# A helical minibinder on the surface of 5-hydroxyisourate hydrolase

The binder covers a patch of β-strands and flanking loops on 5-hydroxyisourate hydrolase from Pseudomonadota, where nonpolar side chains lie beside histidines, threonines and an arginine. All structures and binding outcomes here are computed, and none has been tested experimentally.

Target sequence: MAKAWLRMCLGALLVLLSSQPCVADDNPLSVHVLNTTTGLPSANVSVTLDKKIDGHWQPLAQALTDAQGRVKQLYPAQQAMQSGVYRVTFQTGQWFEQRGEKTFFPEASVVFSVDGTVAHYHIPLLISPYGYSTYRGN

Starting 63-residue minibinder: QSEEEEFEYYEEQFRDLFRGFRKMMREDGDSDEEAKERIFRQLRRKYRQYFPEEEMRELADSI

Predicted structure:
């Protein structure tokens, strides 16, 4: 009796110990914004996420970059990212104007494809008043 | 207008972008060696019409 009960309790304890999910590790989409002129992260950049559905952009999320210029969890929480075409839009024109700088670009958009082969996408954005650059991050 | 002034302008742009990419990669924990080569090749495509590739490589290696 005691030995069987102990094995059942140990099994339940192991399940509890193994069920420590980290929401940050589970979110499929992150972004990071850096100002190349200053070398500093761009905090409080407005970011929107859209998905292309039947030829139209459908809004999915919006956020502000944190003090490190990041949105760590841009995709809606507790949802698996579906395959398709997405657009991330950074309101960089507003960000520069609030800092007293003129820019040619009212915003910067990155359109990318998700094919279901990876669990996480990272979109870094390098900005200046005169241009922006991106690459597929990790 | 001198060719030297035009070269210095695009050299500064290349340098700023490469430093920015390298800084972002370090902050994101990316592999330094492979990612720097990817960024070099991306920037090479953008800037090859403005100055020689050998000078771009020297700039990238100095950063």
């Amino acid at each position: 009796m005691a030995k069987a009960w102990l094995r059942m309790c140990l099994g339940a304890l192991l399940v509890l110990l193994s069920s420590q999910p980290c929401v940050a590790d589970d979110n499929p989409l992150s972004v990071h914004v850096l100002n190349t002129t200053t070398g500093l992260p761009s905090a409080n950049v407005s970011v929107t996420l859209d998905k292309k559905i039947d030829g139209h952009w459908q809004p999915l999320a919006q956020a502000l970059t944190d003090a490190q210029g990041r949105v760590k969890q841009l995709y809606p929480a507790q949802q698996a990212m579906q395959s398709g075409v997405y657009r991330v839009t950074f309101q960089t024109g507003q960000w520069f104007e609030q800092r007293g700088e003129k820019t040619f670009f009212p915003e910067a958009s990155v359109v990318f494809s998700v094919d279901g082969t990876v669990a996480h996408y990272h979109i870094p954005l390098l900005i200046s008043p005169y241009g922006y650059s991106t690459y597929r991050g990790n | 207008q001198s060719e030297e002034e035009e070269f210095e302008y695009y050299e500064e742009q290349f340098r700023d972008l490469f430093r920015g990419f390298r800084k972002m990669m370090r902050e994101d924990g990316d592999s330094d060696e492979e990612a720097k080569e990817r960024i070099f090749r991306q920037l090479r495509r953008k800037y090859r019409q403005y100055f020689p590739e050998e000078e771009m490589r020297e700039l990238a290696d100095s950063i």

The binder's first helix sets F21, K23, M24 and M25 against a target surface that includes L34, P124, L126 and Y135. Binder E27 and D28 meet the target's H32 and R70, with D28 also reaching H122. A loop carrying D30 leads into the second helix.

## The first helix against the strands

The first variant, K23L with M24N and R38E, counts as a heavy loss for predicted binding. Binder M24 had filled a surface including target L34, P124 and L126, K23 had hydrogen-bonded to the target's G39 backbone, and R38 had grazed target R136. The variant cannot be placed reliably. Polar asparagine may suit that nonpolar surface poorly, but no replacement is isolated.

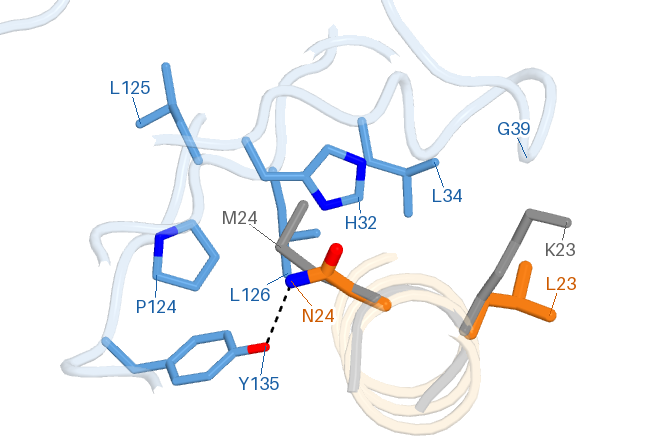
M24N and K23L near target L34, G39 and L126, with old side chains gray, new ones orange and target residues blue. The close-ups each come from a single predicted structure, whose polar contacts are dashed; the description keeps to bonds found in a majority of the models.

Much weaker binding is computed for G20L, F21L and D30S. Binder F21 had rested on target L126, S133 and Y135, and D30 had hydrogen-bonded to target N138. No dependable arrangement emerges, although leucine could plausibly crowd the spot where G20 approached target L34, T36 and L126.

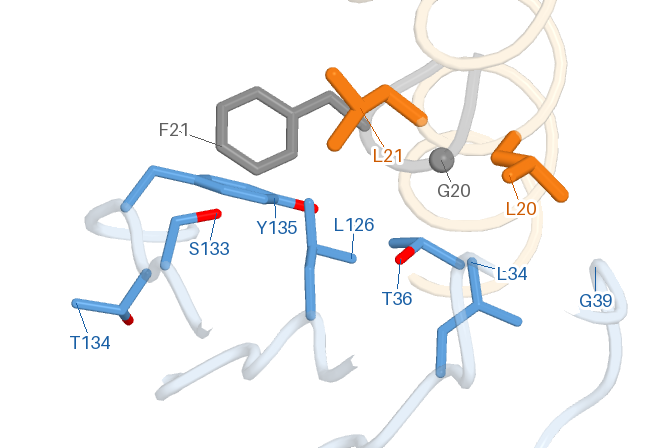
F21L and G20L beside target L34, T36, L126 and Y135.

The binder bearing F21H, M24L and Q42G underperforms the running best in prediction. It alters side chains that covered target L126 and Y135 and removes the glutamine that hydrogen-bonded to the target's T134 backbone. Its placement is too uncertain to apportion the cost.

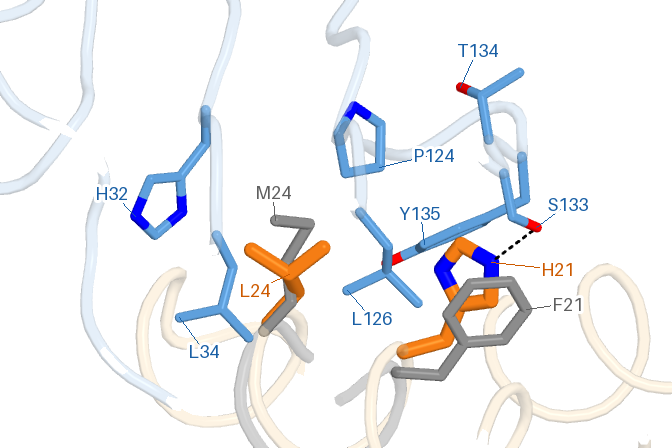
M24L and F21H among target H32, P124, L126 and Y135.

## The threonine loop and the second helix

D16N, L17G and Q42V together count as a large gain for predicted binding. The binder shifts, and V42 lies against target S133 where glutamine had bonded to the T134 backbone. Positions 16 and 17 still only skim the target's T36–G39 stretch, but losing a charge and a bulky side chain may let the first helix settle differently. Binder Q13 now meets target T37, F21 trades target S133 for L34, and E27 forms a salt bridge with target R70, while K23 releases target L34 and G39. All three replacements are carried forward.

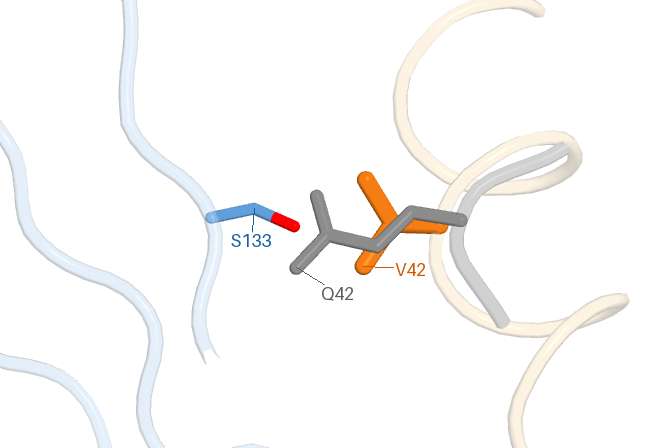
Q42V beside target S133, with the old binder laid onto the new pose.

For M24L, R45E and K46R, the computation gives far weaker binding. Binder M24 had covered target H32, L34, P124 and L126, while R45 and K46 had hydrogen-bonded to target S133 and T37, respectively. The new geometry is unresolved; branched leucine may fit less well than flexible methionine, and the charge reversal could also contribute.

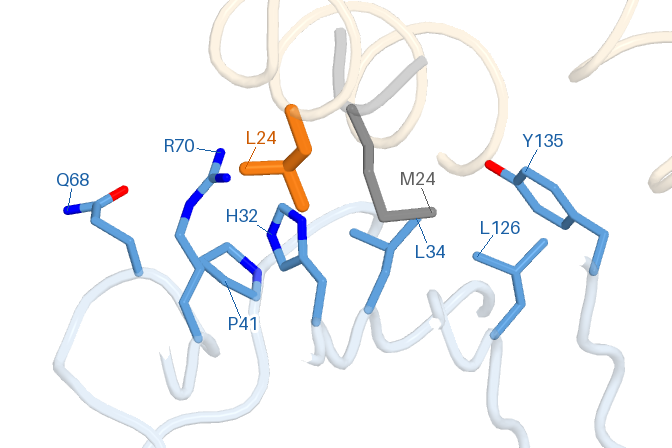
M24L near target H32, L34 and L126.

The variant carrying N16Y, G17N and G29S is predicted to fall far below the running best. Binder N16 and G17 had brushed the target's threonine loop, and G29 its N138. Larger side chains may not fit there, though no trustworthy complex is available to confirm this.

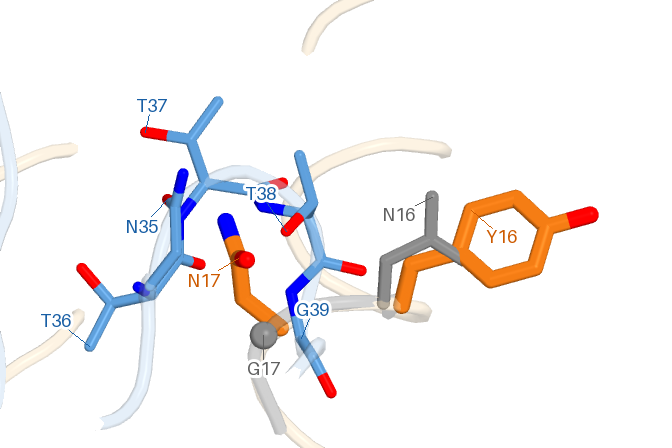
N16Y and G17N along target N35 to G39, with the variant laid onto the earlier design's pose.

N16Q with V42G amounts to a major setback for modelled binding. Glutamine lengthens a side chain that only skirted target T37, T38 and G39, while glycine removes the one resting on target S133. The binder's position becomes uncertain, perhaps because glycine both sacrifices packing and loosens the helix.

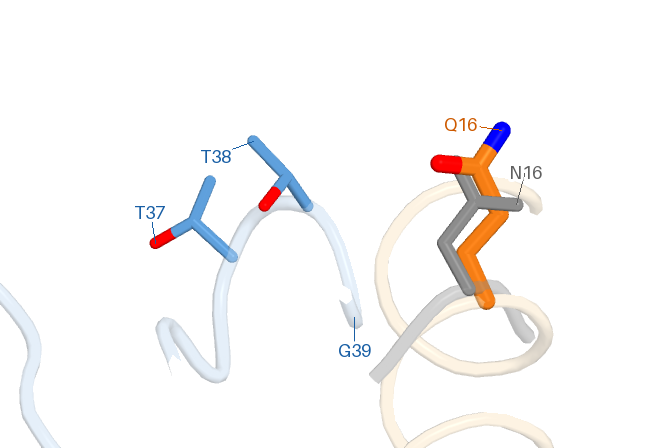
N16Q near target T37, T38 and G39, with the variant laid onto the earlier design's pose.

## The strand surface and its polar edges

Computed binding weakens sharply with M24Q and E27V. Glutamine puts an amide where methionine met target L34, P124 and L126, and valine cannot keep the salt bridge to target R70. Either could explain why no convincing arrangement is found.

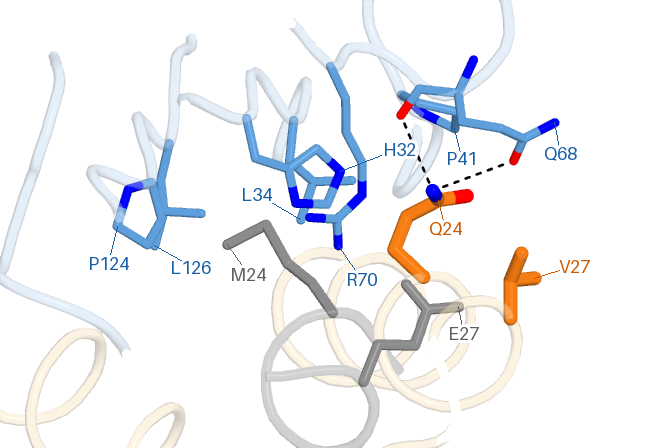
M24Q and E27V facing target H32, L34, R70 and L126.

With N16M and R38P, the binder trails the running best by a wide predicted margin. Binder N16 had made glancing contact with the threonine loop, and R38 had leaned on target Y135. The new contacts are unclear, but proline, lacking a backbone amide hydrogen, probably disrupts the second helix.

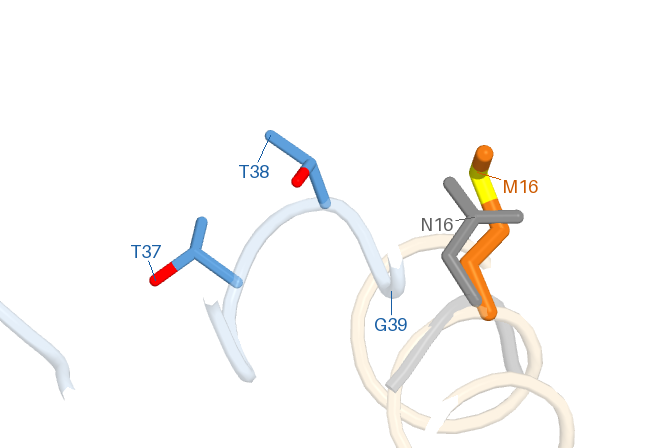
N16M beside target T37, T38 and G39, with the variant laid onto the earlier design's pose.

E27G with R45N is a substantial loss for expected binding. The salt bridge to target R70 dwindles to a faint contact, and the hydrogen bond to target S133 disappears. Binder N16 gains contact with target T38, and K46 bonds to target T36 while leaving S128, apparently without making up the difference.

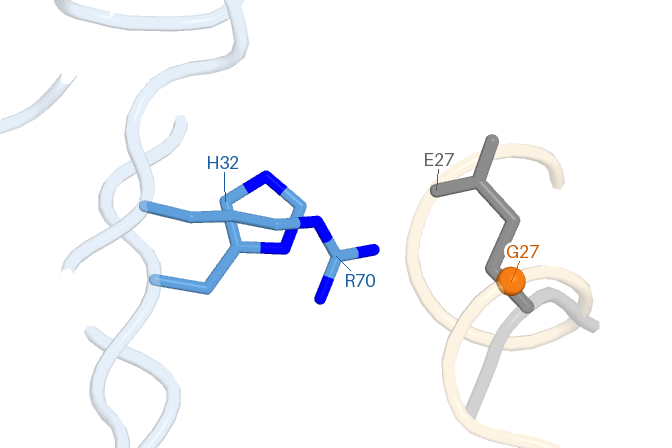
E27G opposite target H32 and R70.

The computation returns much weaker binding for Q13W, F21R and D28E. Binder Q13 had met target T37, F21 had covered target L34, L126 and Y135, and D28 had hydrogen-bonded to target H122. Burying arginine among leucines is a likely penalty, though the variant has no reliable placement to inspect.

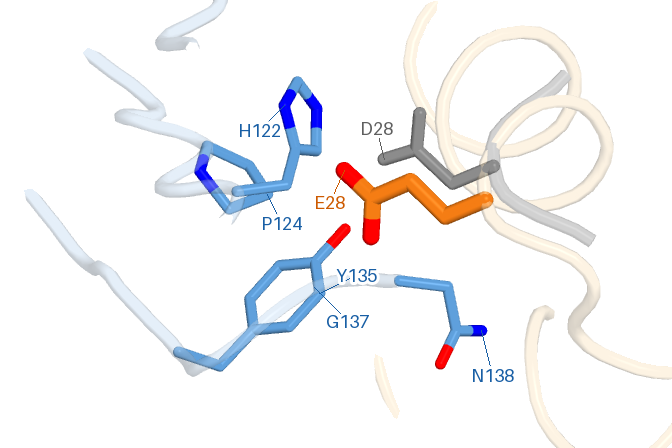
D28E near target H122, Y135 and N138, with the variant laid onto the earlier design's pose.

The binder bearing Q13E and F21M is predicted to outperform the running best. M21 keeps target L34 and L126 and exchanges Y135 for T36, whereas E13 retains only a light touch on target T37 and K46 leaves target S128. Flexible methionine may follow this surface better than a rigid ring, although its effect is not separated from that of Q13E. Both replacements are carried forward.

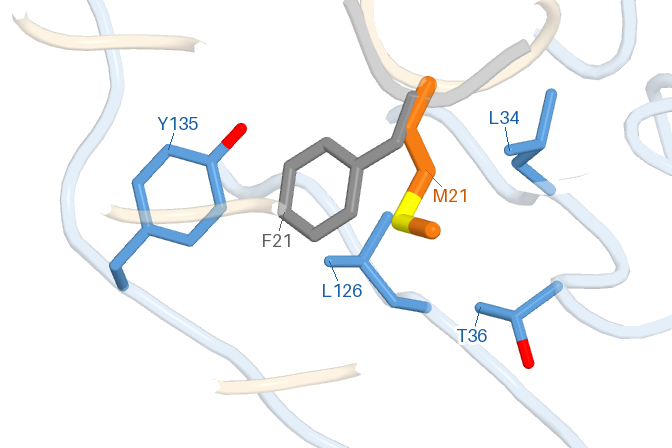
F21M among target L34, T36, L126 and Y135.

E13R, M24S and R38K count as a loss for predicted binding. Positions 13 and 38 keep their contacts, but serine offers only a hydrogen bond to target H32 where methionine spanned H32, P124 and L126. The lost nonpolar coverage probably outweighs new contacts from binder R45 and K46 to target S133 and T37.

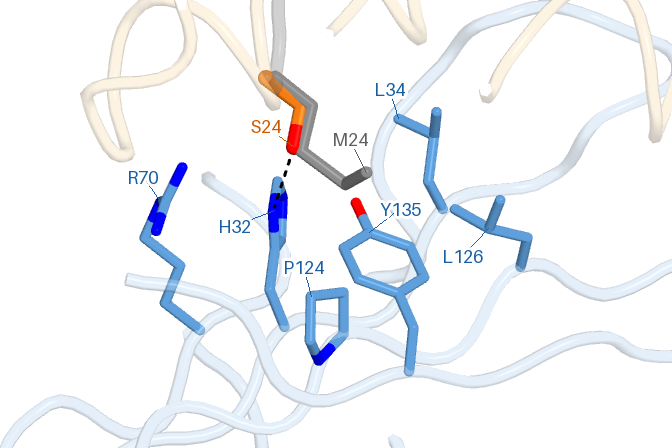
M24S facing target H32, P124 and L126.

## The connecting loop and its flanking helices

Far weaker binding is computed for F18A with D30L. Position 30 trades its hydrogen bond to target N138 for contact with Y135, to which binder D28 now also bonds. Position 18 has no lasting target contact before or after, so any cost there may arise within the binder's own fold.

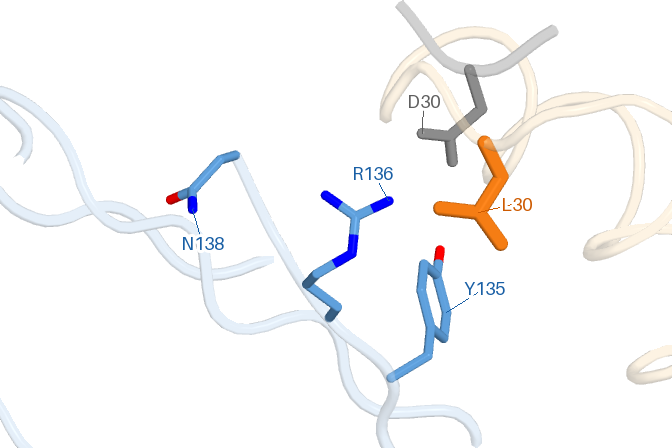
D30L beside target Y135, R136 and N138.

The variant with D28E, V42L and L43I greatly underperforms the running best in prediction. Binder D28 had linked target R70 and H122, while V42 and L43 lay at the fringe near target T36. No clear binding mode remains. Glutamate preserves the charge, but its extra length may spoil the geometry.

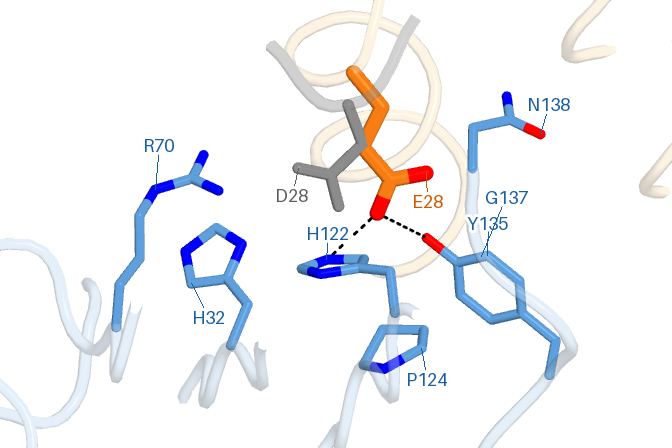
D28E near target H32, R70 and H122.

E13D, M24L and R38N add up to a severe loss for modelled binding. D13 loses touch with target T37, and N38 still meets target Y135. Binder L24 abandons target P124 and L126 for L34, L40 and P41, and M21 also leaves L126, which M25 takes up. This suggests a poorer seating of the first helix.

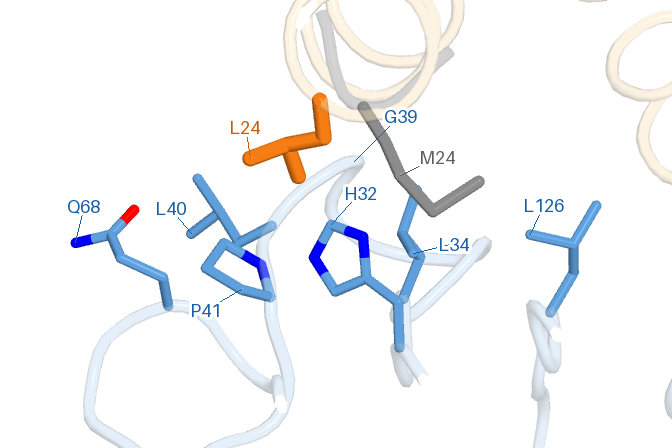
M24L among target H32, L34, L40 and P41.

Computed binding is essentially unaltered by D30L with R45Q, and neither is kept. Leucine again exchanges target N138 for Y135, while position 45 has no persistent contact in either form. Binder D28 gains target Y135 but loses its salt bridge to R70, changes that may offset each other. Tolerance of D30L here points to F18A as the likelier cause of the earlier loss.

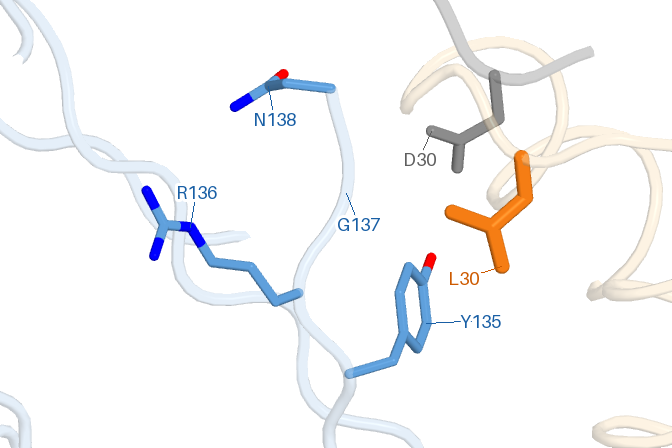
D30L alongside target Y135 to N138.

The binder bearing E8R and R38M is predicted to perform like the running best, which stays unchanged. Position 8 does not engage the target, and methionine lies against target Y135 as arginine did, suggesting that this contact does not need a charge.

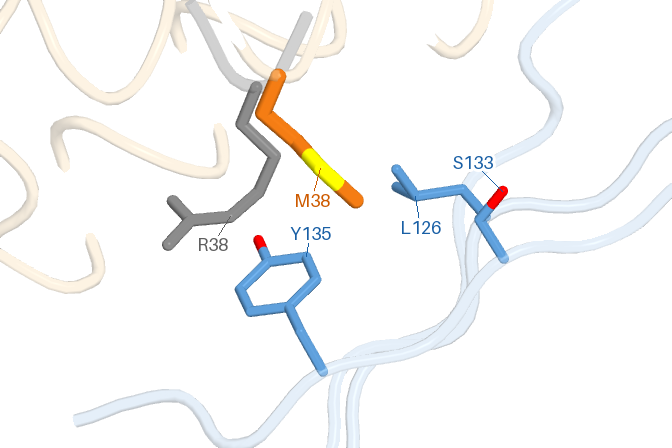
R38M near target L126, S133 and Y135.

## The interface as a whole

The best design carries Q13E, D16N, L17G, F21M and Q42V. Its predicted binding is far better than that of the start, and its interface is modelled with confidence.

Final sequence: QSEEEEFEYYEEEFRNGFRGMRKMMREDGDSDEEAKERIFRVLRRKYRQYFPEEEMRELADSI

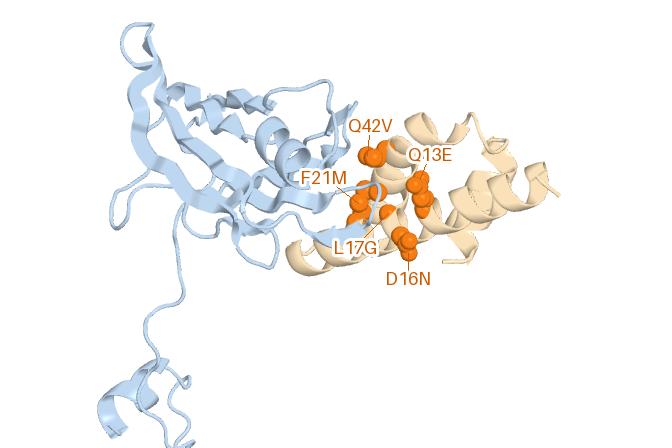
The final complex, with the target pale blue, the binder pale orange and side chains that differ from the start as orange spheres.

The predictions favor flexible, nonpolar methionines at binder positions 21 and 24, covering target L34, T36, H32, P124 and L126. Beside them they favor acidic side chains, with E27 and D28 paired to target R70 and D28 also bonded to H122. Binder M25 and R38 rest on target Y135, and D30 and K46 hydrogen-bond to target N138 and T37, although positions 30 and 38 can accept nonpolar alternatives. Near the threonine loop and target S133, the preferred combination is binder N16, G17 and V42.

Because every variant combines replacements, the cautions remain inferences. The predictions disfavor replacing binder M24, even with leucine, enlarging positions 16, 17 or 20, removing the acid at 27 or lengthening the one at 28. They also argue against proline within the second helix and against trimming F18, which may support the fold that presents this interface.